User: The target is the ribosomal silencing factor RsfS from an unclassified Elusimicrobiota bacterium: MAPTFRSLGRALARAASDKKADEVVLLDVRKQSPLVEYMIIATVTSPPHLEAVEDAVRKAGRELRCPALRRARPESDSWRVLDFGGILAHFMTEDARRFYNLEKLYHQARPVSWEEERKKAHA

The starting binder is this nanobody: QVQLQESGGGLVQAGGSLRLSCAASGNSFSSLPFGWYRQAPGKEREFVAGINGGRTLYADSVKGRFTISRDNAKNTVYLQMNSLKPEDTAVYYCAAFYLLSLRDYWGQGTQVTVSS

How does it sit on the target?

Expert: It has no reliably predicted placement. All structures and outcomes here are computed, with no experiment to confirm them. Numbering is sequential along each chain, not an antibody scheme.

User: Does G50L/S101G/D104E make it a weaker binder?

Expert: Yes, it is predicted to be weaker. With or without these CDR2 and CDR3 edits, the placement is too uncertain for contacts to explain why.

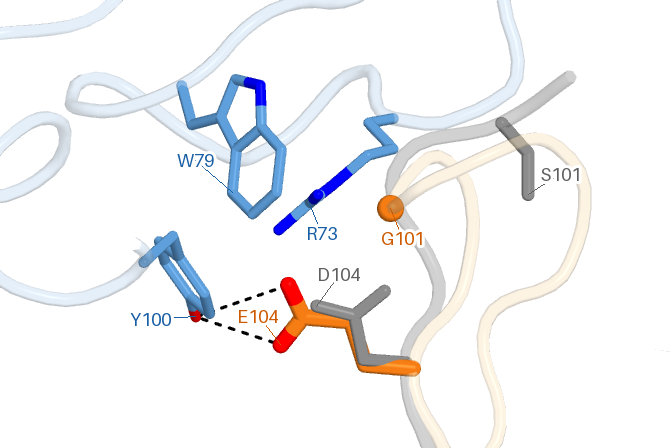
D104E and S101G near target R73, W79 and Y100, the old binder overlaid on the new pose, with old side chains gray, new ones orange and target residues blue. In every panel, a dashed line is a polar contact in that particular model; the text counts only contacts that most of the models share.

User: Which direction does binding move with G50F/I51V/L99W?

Expert: Downward, in the prediction. CDR2 and CDR3 each gain an aromatic ring, but no dependable interface emerges.

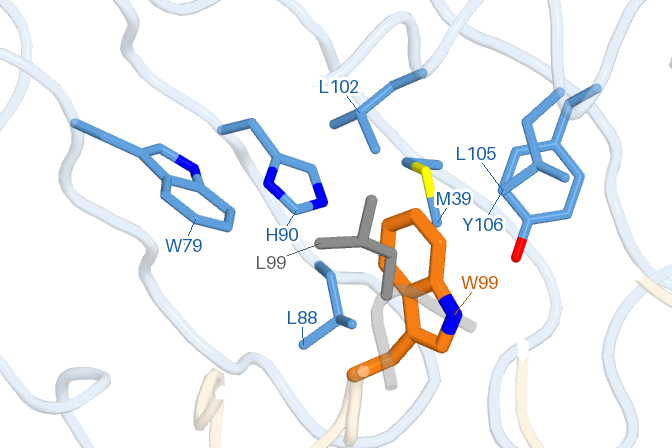
L99W with target W79, L102 and Y106.

User: What is the expected outcome of I51R?

Expert: Probably diminished binding. A hydrophobic CDR2 residue becomes charged, and the placement stays unresolved.

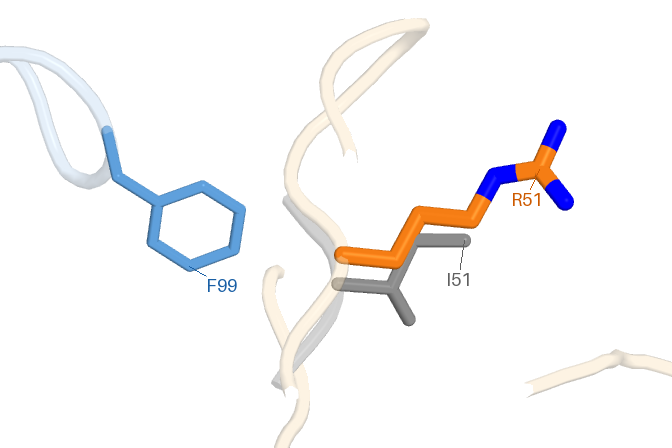
I51R with target F99.

User: Is the binder weaker with N52L/F97I?

Expert: Yes, as modelled. CDR2 loses an amide and CDR3 a ring, with no trustworthy contacts to interpret.

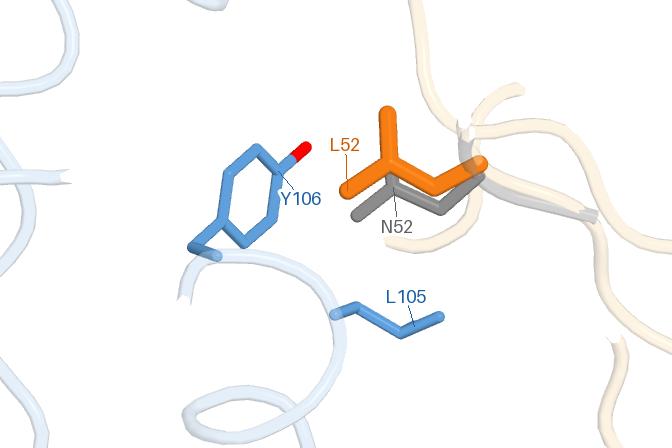
N52L with target L105 and Y106, the old binder overlaid on the new pose.

User: Which way does N52V/Y98Q take binding?

Expert: Predicted binding falls. Making the CDR2 position greasier and the CDR3 position more polar leaves the pose unsettled.

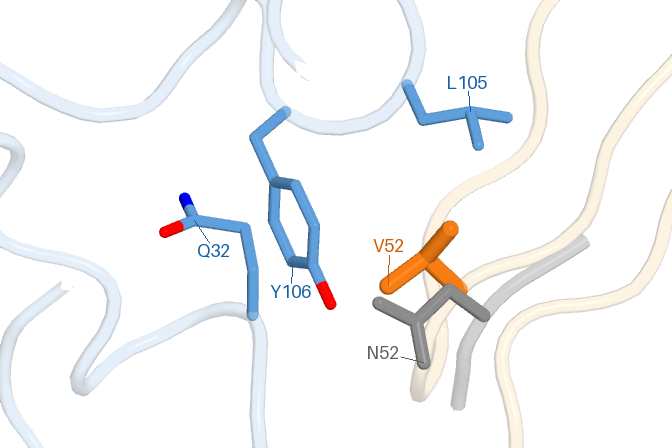
N52V with target Q32, L105 and Y106, the old binder overlaid on the new pose.

User: What should I expect from G50L/Y98Q/D104Y?

Expert: Probably poorer binding. CDR2 gains bulk while CDR3 loses a charge and relocates a ring, again without a credible pose.

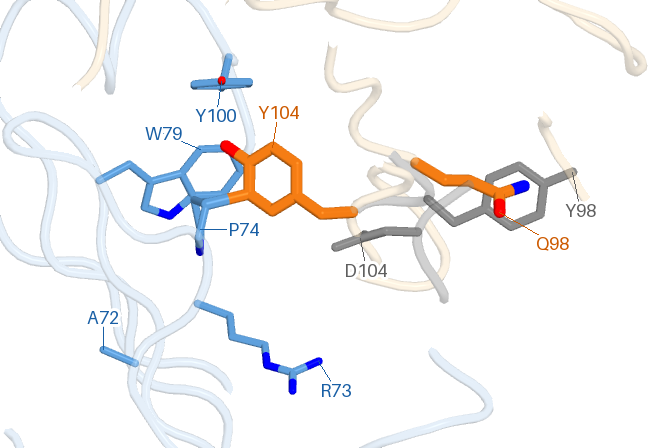
D104Y and Y98Q with target R73, P74 and W79.

User: Does L57R/L100P/D104S weaken it?

Expert: Yes, in the prediction. It removes a leucine each from CDR2 and CDR3, plus an acid, and offers no reliable contacts. The start remains the best design so far.

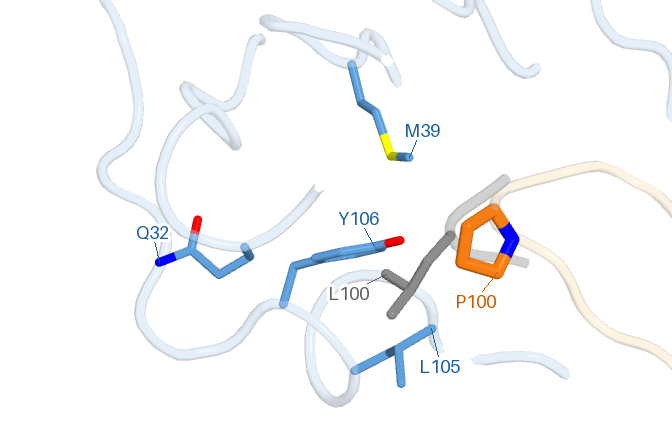
L100P with target Q32, L105 and Y106.

User: Where does binding go with P33V/S101T?

Expert: Sharply upward, as computed, and the nanobody now has a definite pose. Its V33, in CDR1, rests against F99 and Y100 on a target helix, while its T101, in CDR3, only grazes target loop residues P34 and L35.

Valine offers those rings a compact hydrophobic partner, and removing proline may free the backbone, though this round cannot separate the two edits. Both carry forward.

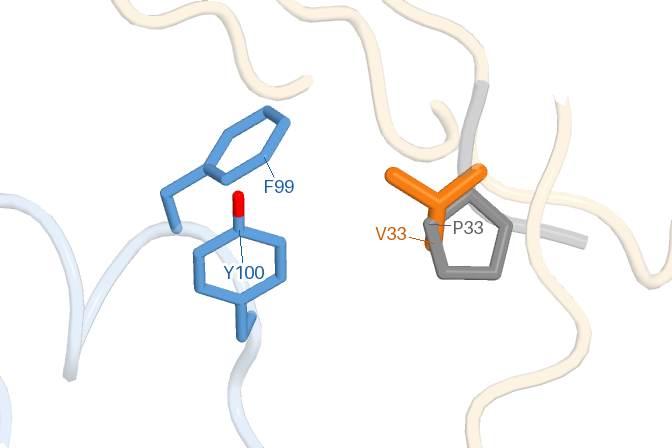
P33V with target F99 and Y100.

User: What is the likely outcome of adding R55Y/T101D?

Expert: Predicted binding is greatly diminished. In CDR2, R55 hydrogen-bonds to the backbone of target R98; tyrosine loses that bond while still touching target F99. Binder D101 puts a charge against the target's hydrophobic L35.

Binder L100 and L102 also lose contact with target P34 and W79, respectively, despite a new backbone hydrogen bond from binder Y98 to target R73. Either edit could be responsible, and neither is kept.

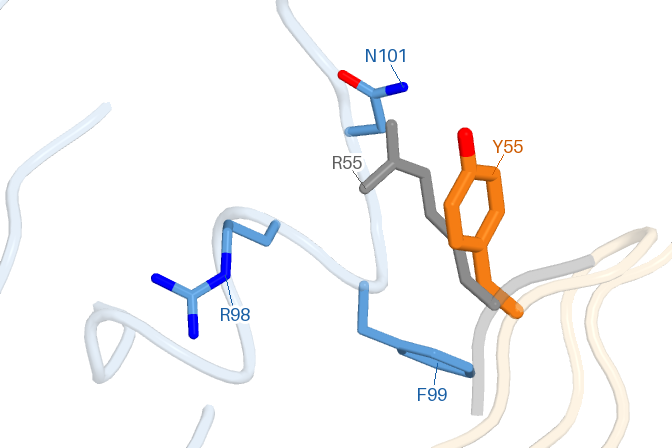
R55Y with target R98, F99 and N101.

User: Does F97L make it a weaker binder?

Expert: No, it is predicted to be far stronger. In CDR3, phenylalanine lies against target P74, whereas leucine meets target R73, W79 and Y100. The smaller, flexible side chain plausibly fits better among those rings and the arginine's hydrocarbon stem. Although binder L57 loses contact with target A96, this becomes the best design so far.

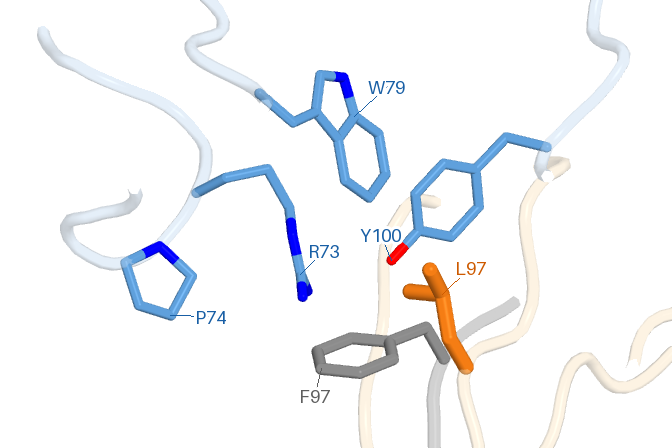
F97L with target R73, P74, W79 and Y100.

User: Which direction does binding move with L99F/L102Y?

Expert: Downward, as modelled. In CDR3, the new F99 keeps leucine's contacts with target Y100 and L102, adds W79 and L105, and makes a backbone hydrogen bond to target Y106. Binder Y102 reaches target L35, L88 and H90, but gives up leucine's backbone hydrogen bond to target R73 and its contact with W79.

Among other shifts, binder Y37 gains a hydrogen bond and binder N52 loses one. The larger rings may displace the loops, so touching more residues need not help. Both leucines stay.

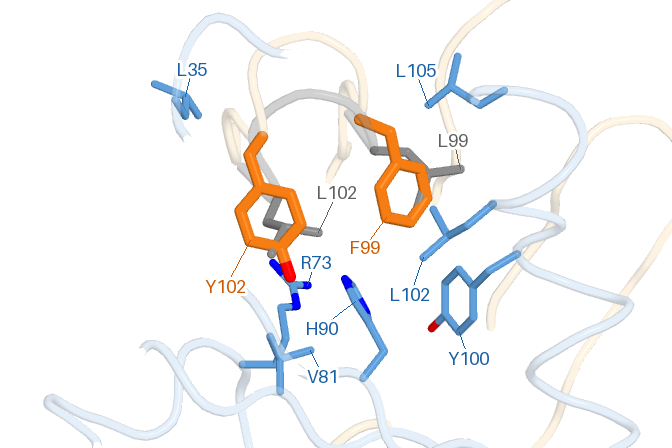
L102Y and L99F with target L35, R73, H90 and Y100.

User: What is expected of L57R/L99Y?

Expert: Probably much weaker binding, and the pose becomes unreliable. Before the edits, binder L57 lies on target F99, and binder L99 on target Y100 and L102. Charge or extra bulk may suit that hydrophobic patch poorly.

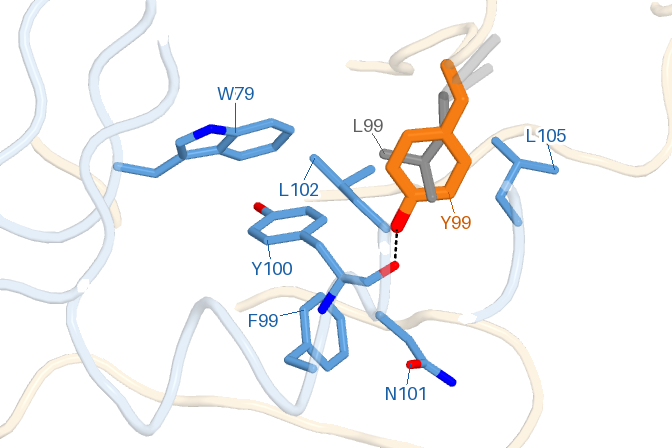
L99Y with target W79, Y100 and L102.

User: Is R55N/L99V/D104W a weaker binder?

Expert: Yes, far weaker by prediction. The short binder N55 loses the hydrogen bond to target R98 and merely brushes target F99. Binder V99 touches target L105 instead of Y100 and L102. Binder W104 lies against target R73 and P74 but cannot replace aspartate's salt bridge to R73. Any of these losses could matter.

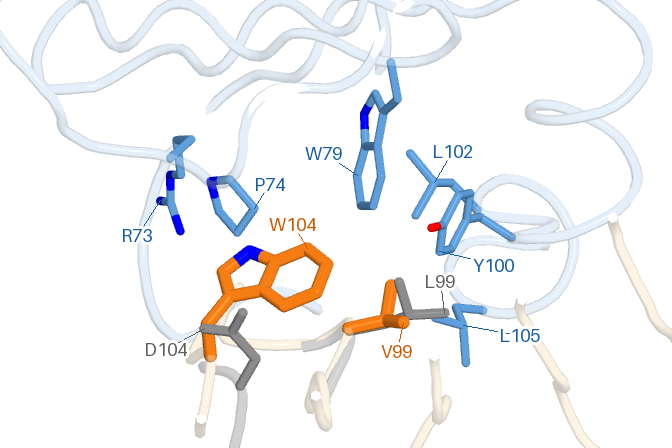
L99V and D104W with target R73, P74, Y100 and L105.

User: How does binding shift with F34I/L97Y/T101M?

Expert: Steeply downward, as computed. Binder position 34, in CDR1, has no steady target contact either way. Binder Y97 keeps target R73 but loses W79 and Y100, consistent with a ring fitting poorly here. Binder M101 sits more fully on target P34 and L35, and neighboring CDR3 leucines gain contacts, but the binder's D104 salt bridge disappears. The F97L design remains the best so far.

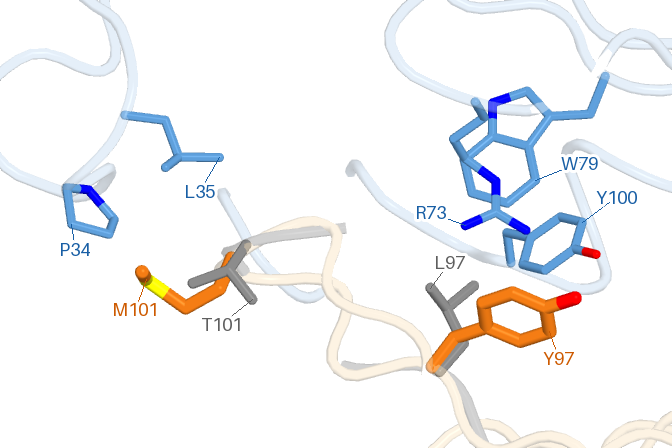
L97Y and T101M with target P34, L35, R73 and W79.

User: What outcome is expected for G50Q/L57T/T101A?

Expert: Probably a large loss of binding, with no dependable pose left. Beforehand, binder G50 and T101 only skim the target, while binder L57 rests on target F99. Crowding at 50 or lost hydrophobic cover at 57 might contribute, but there are no reliable new contacts to check.

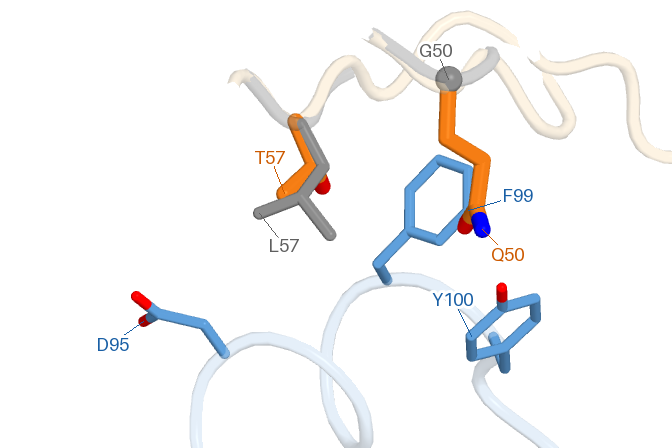
L57T and G50Q with target D95, F99 and Y100, the variant overlaid on the earlier pose.

User: Does L32Y/F34M/I51V weaken binding?

Expert: No, predicted binding is stronger. Binder positions 32 and 34, in CDR1, make no steady target contact before or after, and position 51, in CDR2, still just brushes target F99.

Elsewhere, binder framework residue Y37 gains a hydrogen bond to target R73 and contact with P74, while binder E44 nears the like-charged target E75. Binder N52 loses its hydrogen bond to the target Y100 backbone, and binder R55 and L97 lose target N101 and Y100, respectively. The benefit may come indirectly from loop reshaping; the contacts do not settle it. All three edits carry forward.

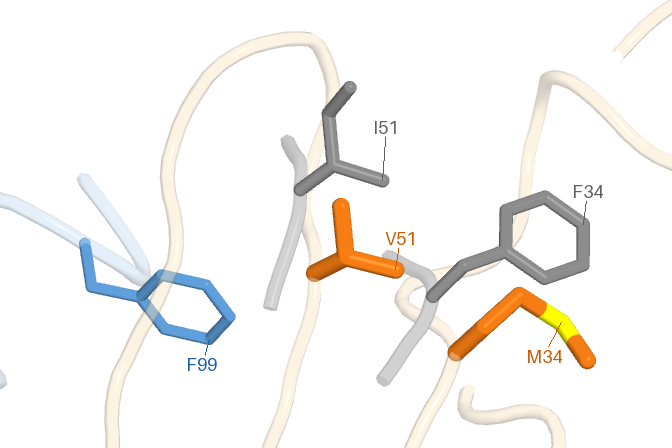
I51V and F34M with target F99.

User: Which direction does binding move with N52D?

Expert: Far downward in the prediction, and the pose becomes uncertain. Binder N52 lies against target F99 and hydrogen-bonds to its backbone. Aspartate is similar in size but charged and lacks the amide's hydrogen-bond donor, which probably explains the loss. Asparagine stays.

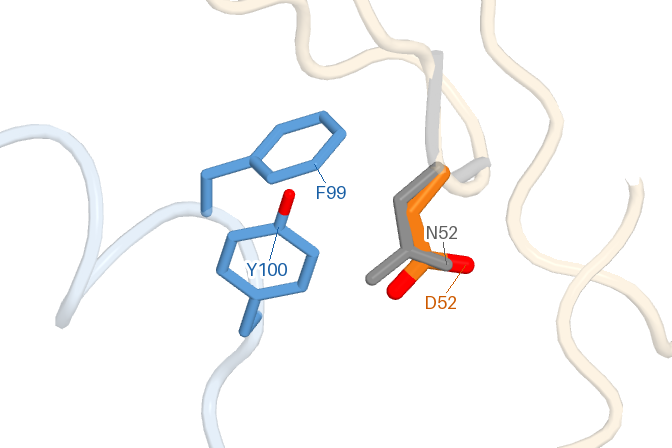
N52D with target F99 and Y100, the variant overlaid on the earlier pose.

User: Which design is best overall?

Expert: The one carrying L32Y/P33V/F34M/I51V/F97L/S101T, which has a confidently modelled interface and is predicted to bind far better than the start: QVQLQESGGGLVQAGGSLRLSCAASGNSFSSYVMGWYRQAPGKEREFVAGVNGGRTLYADSVKGRFTISRDNAKNTVYLQMNSLKPEDTAVYYCAALYLLTLRDYWGQGTQVTVSS

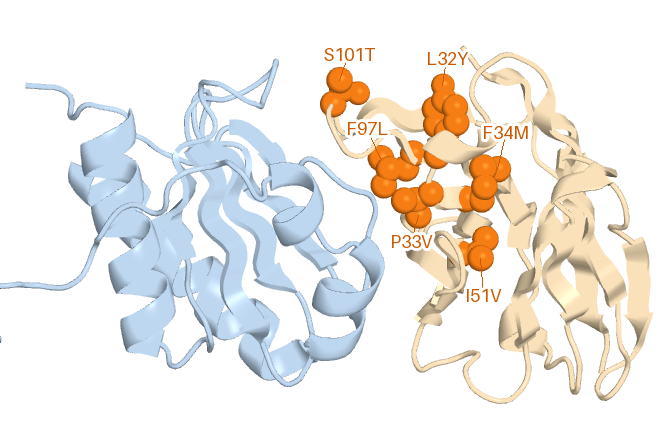
The final complex, with the target pale blue, the binder pale orange and side chains that differ from the start as orange spheres.

User: What does this target want from a binder?

Expert: The predictions favor modest aliphatic side chains against the target's aromatic ones: binder V33 and L57 on target F99 and Y100, binder L97 and L102 on target W79, binder L99 on target Y100, and binder L100 on target Y106 and P34.

Polar contacts surround this patch. Binder N52 and R55 hydrogen-bond to the target backbone at F99 and R98, while binder D104 and Y37 hold target R73. Binder framework residues R45 and F47 pair backbone to backbone with target E75.

Single edits most directly support leucine over phenylalanine at binder position 97 and asparagine over aspartate at 52. Less certainly, since those edits come in groups, the predictions argue against rings at binder positions 99 and 102, replacing its L57, or giving up its R55 hydrogen bond or D104 salt bridge.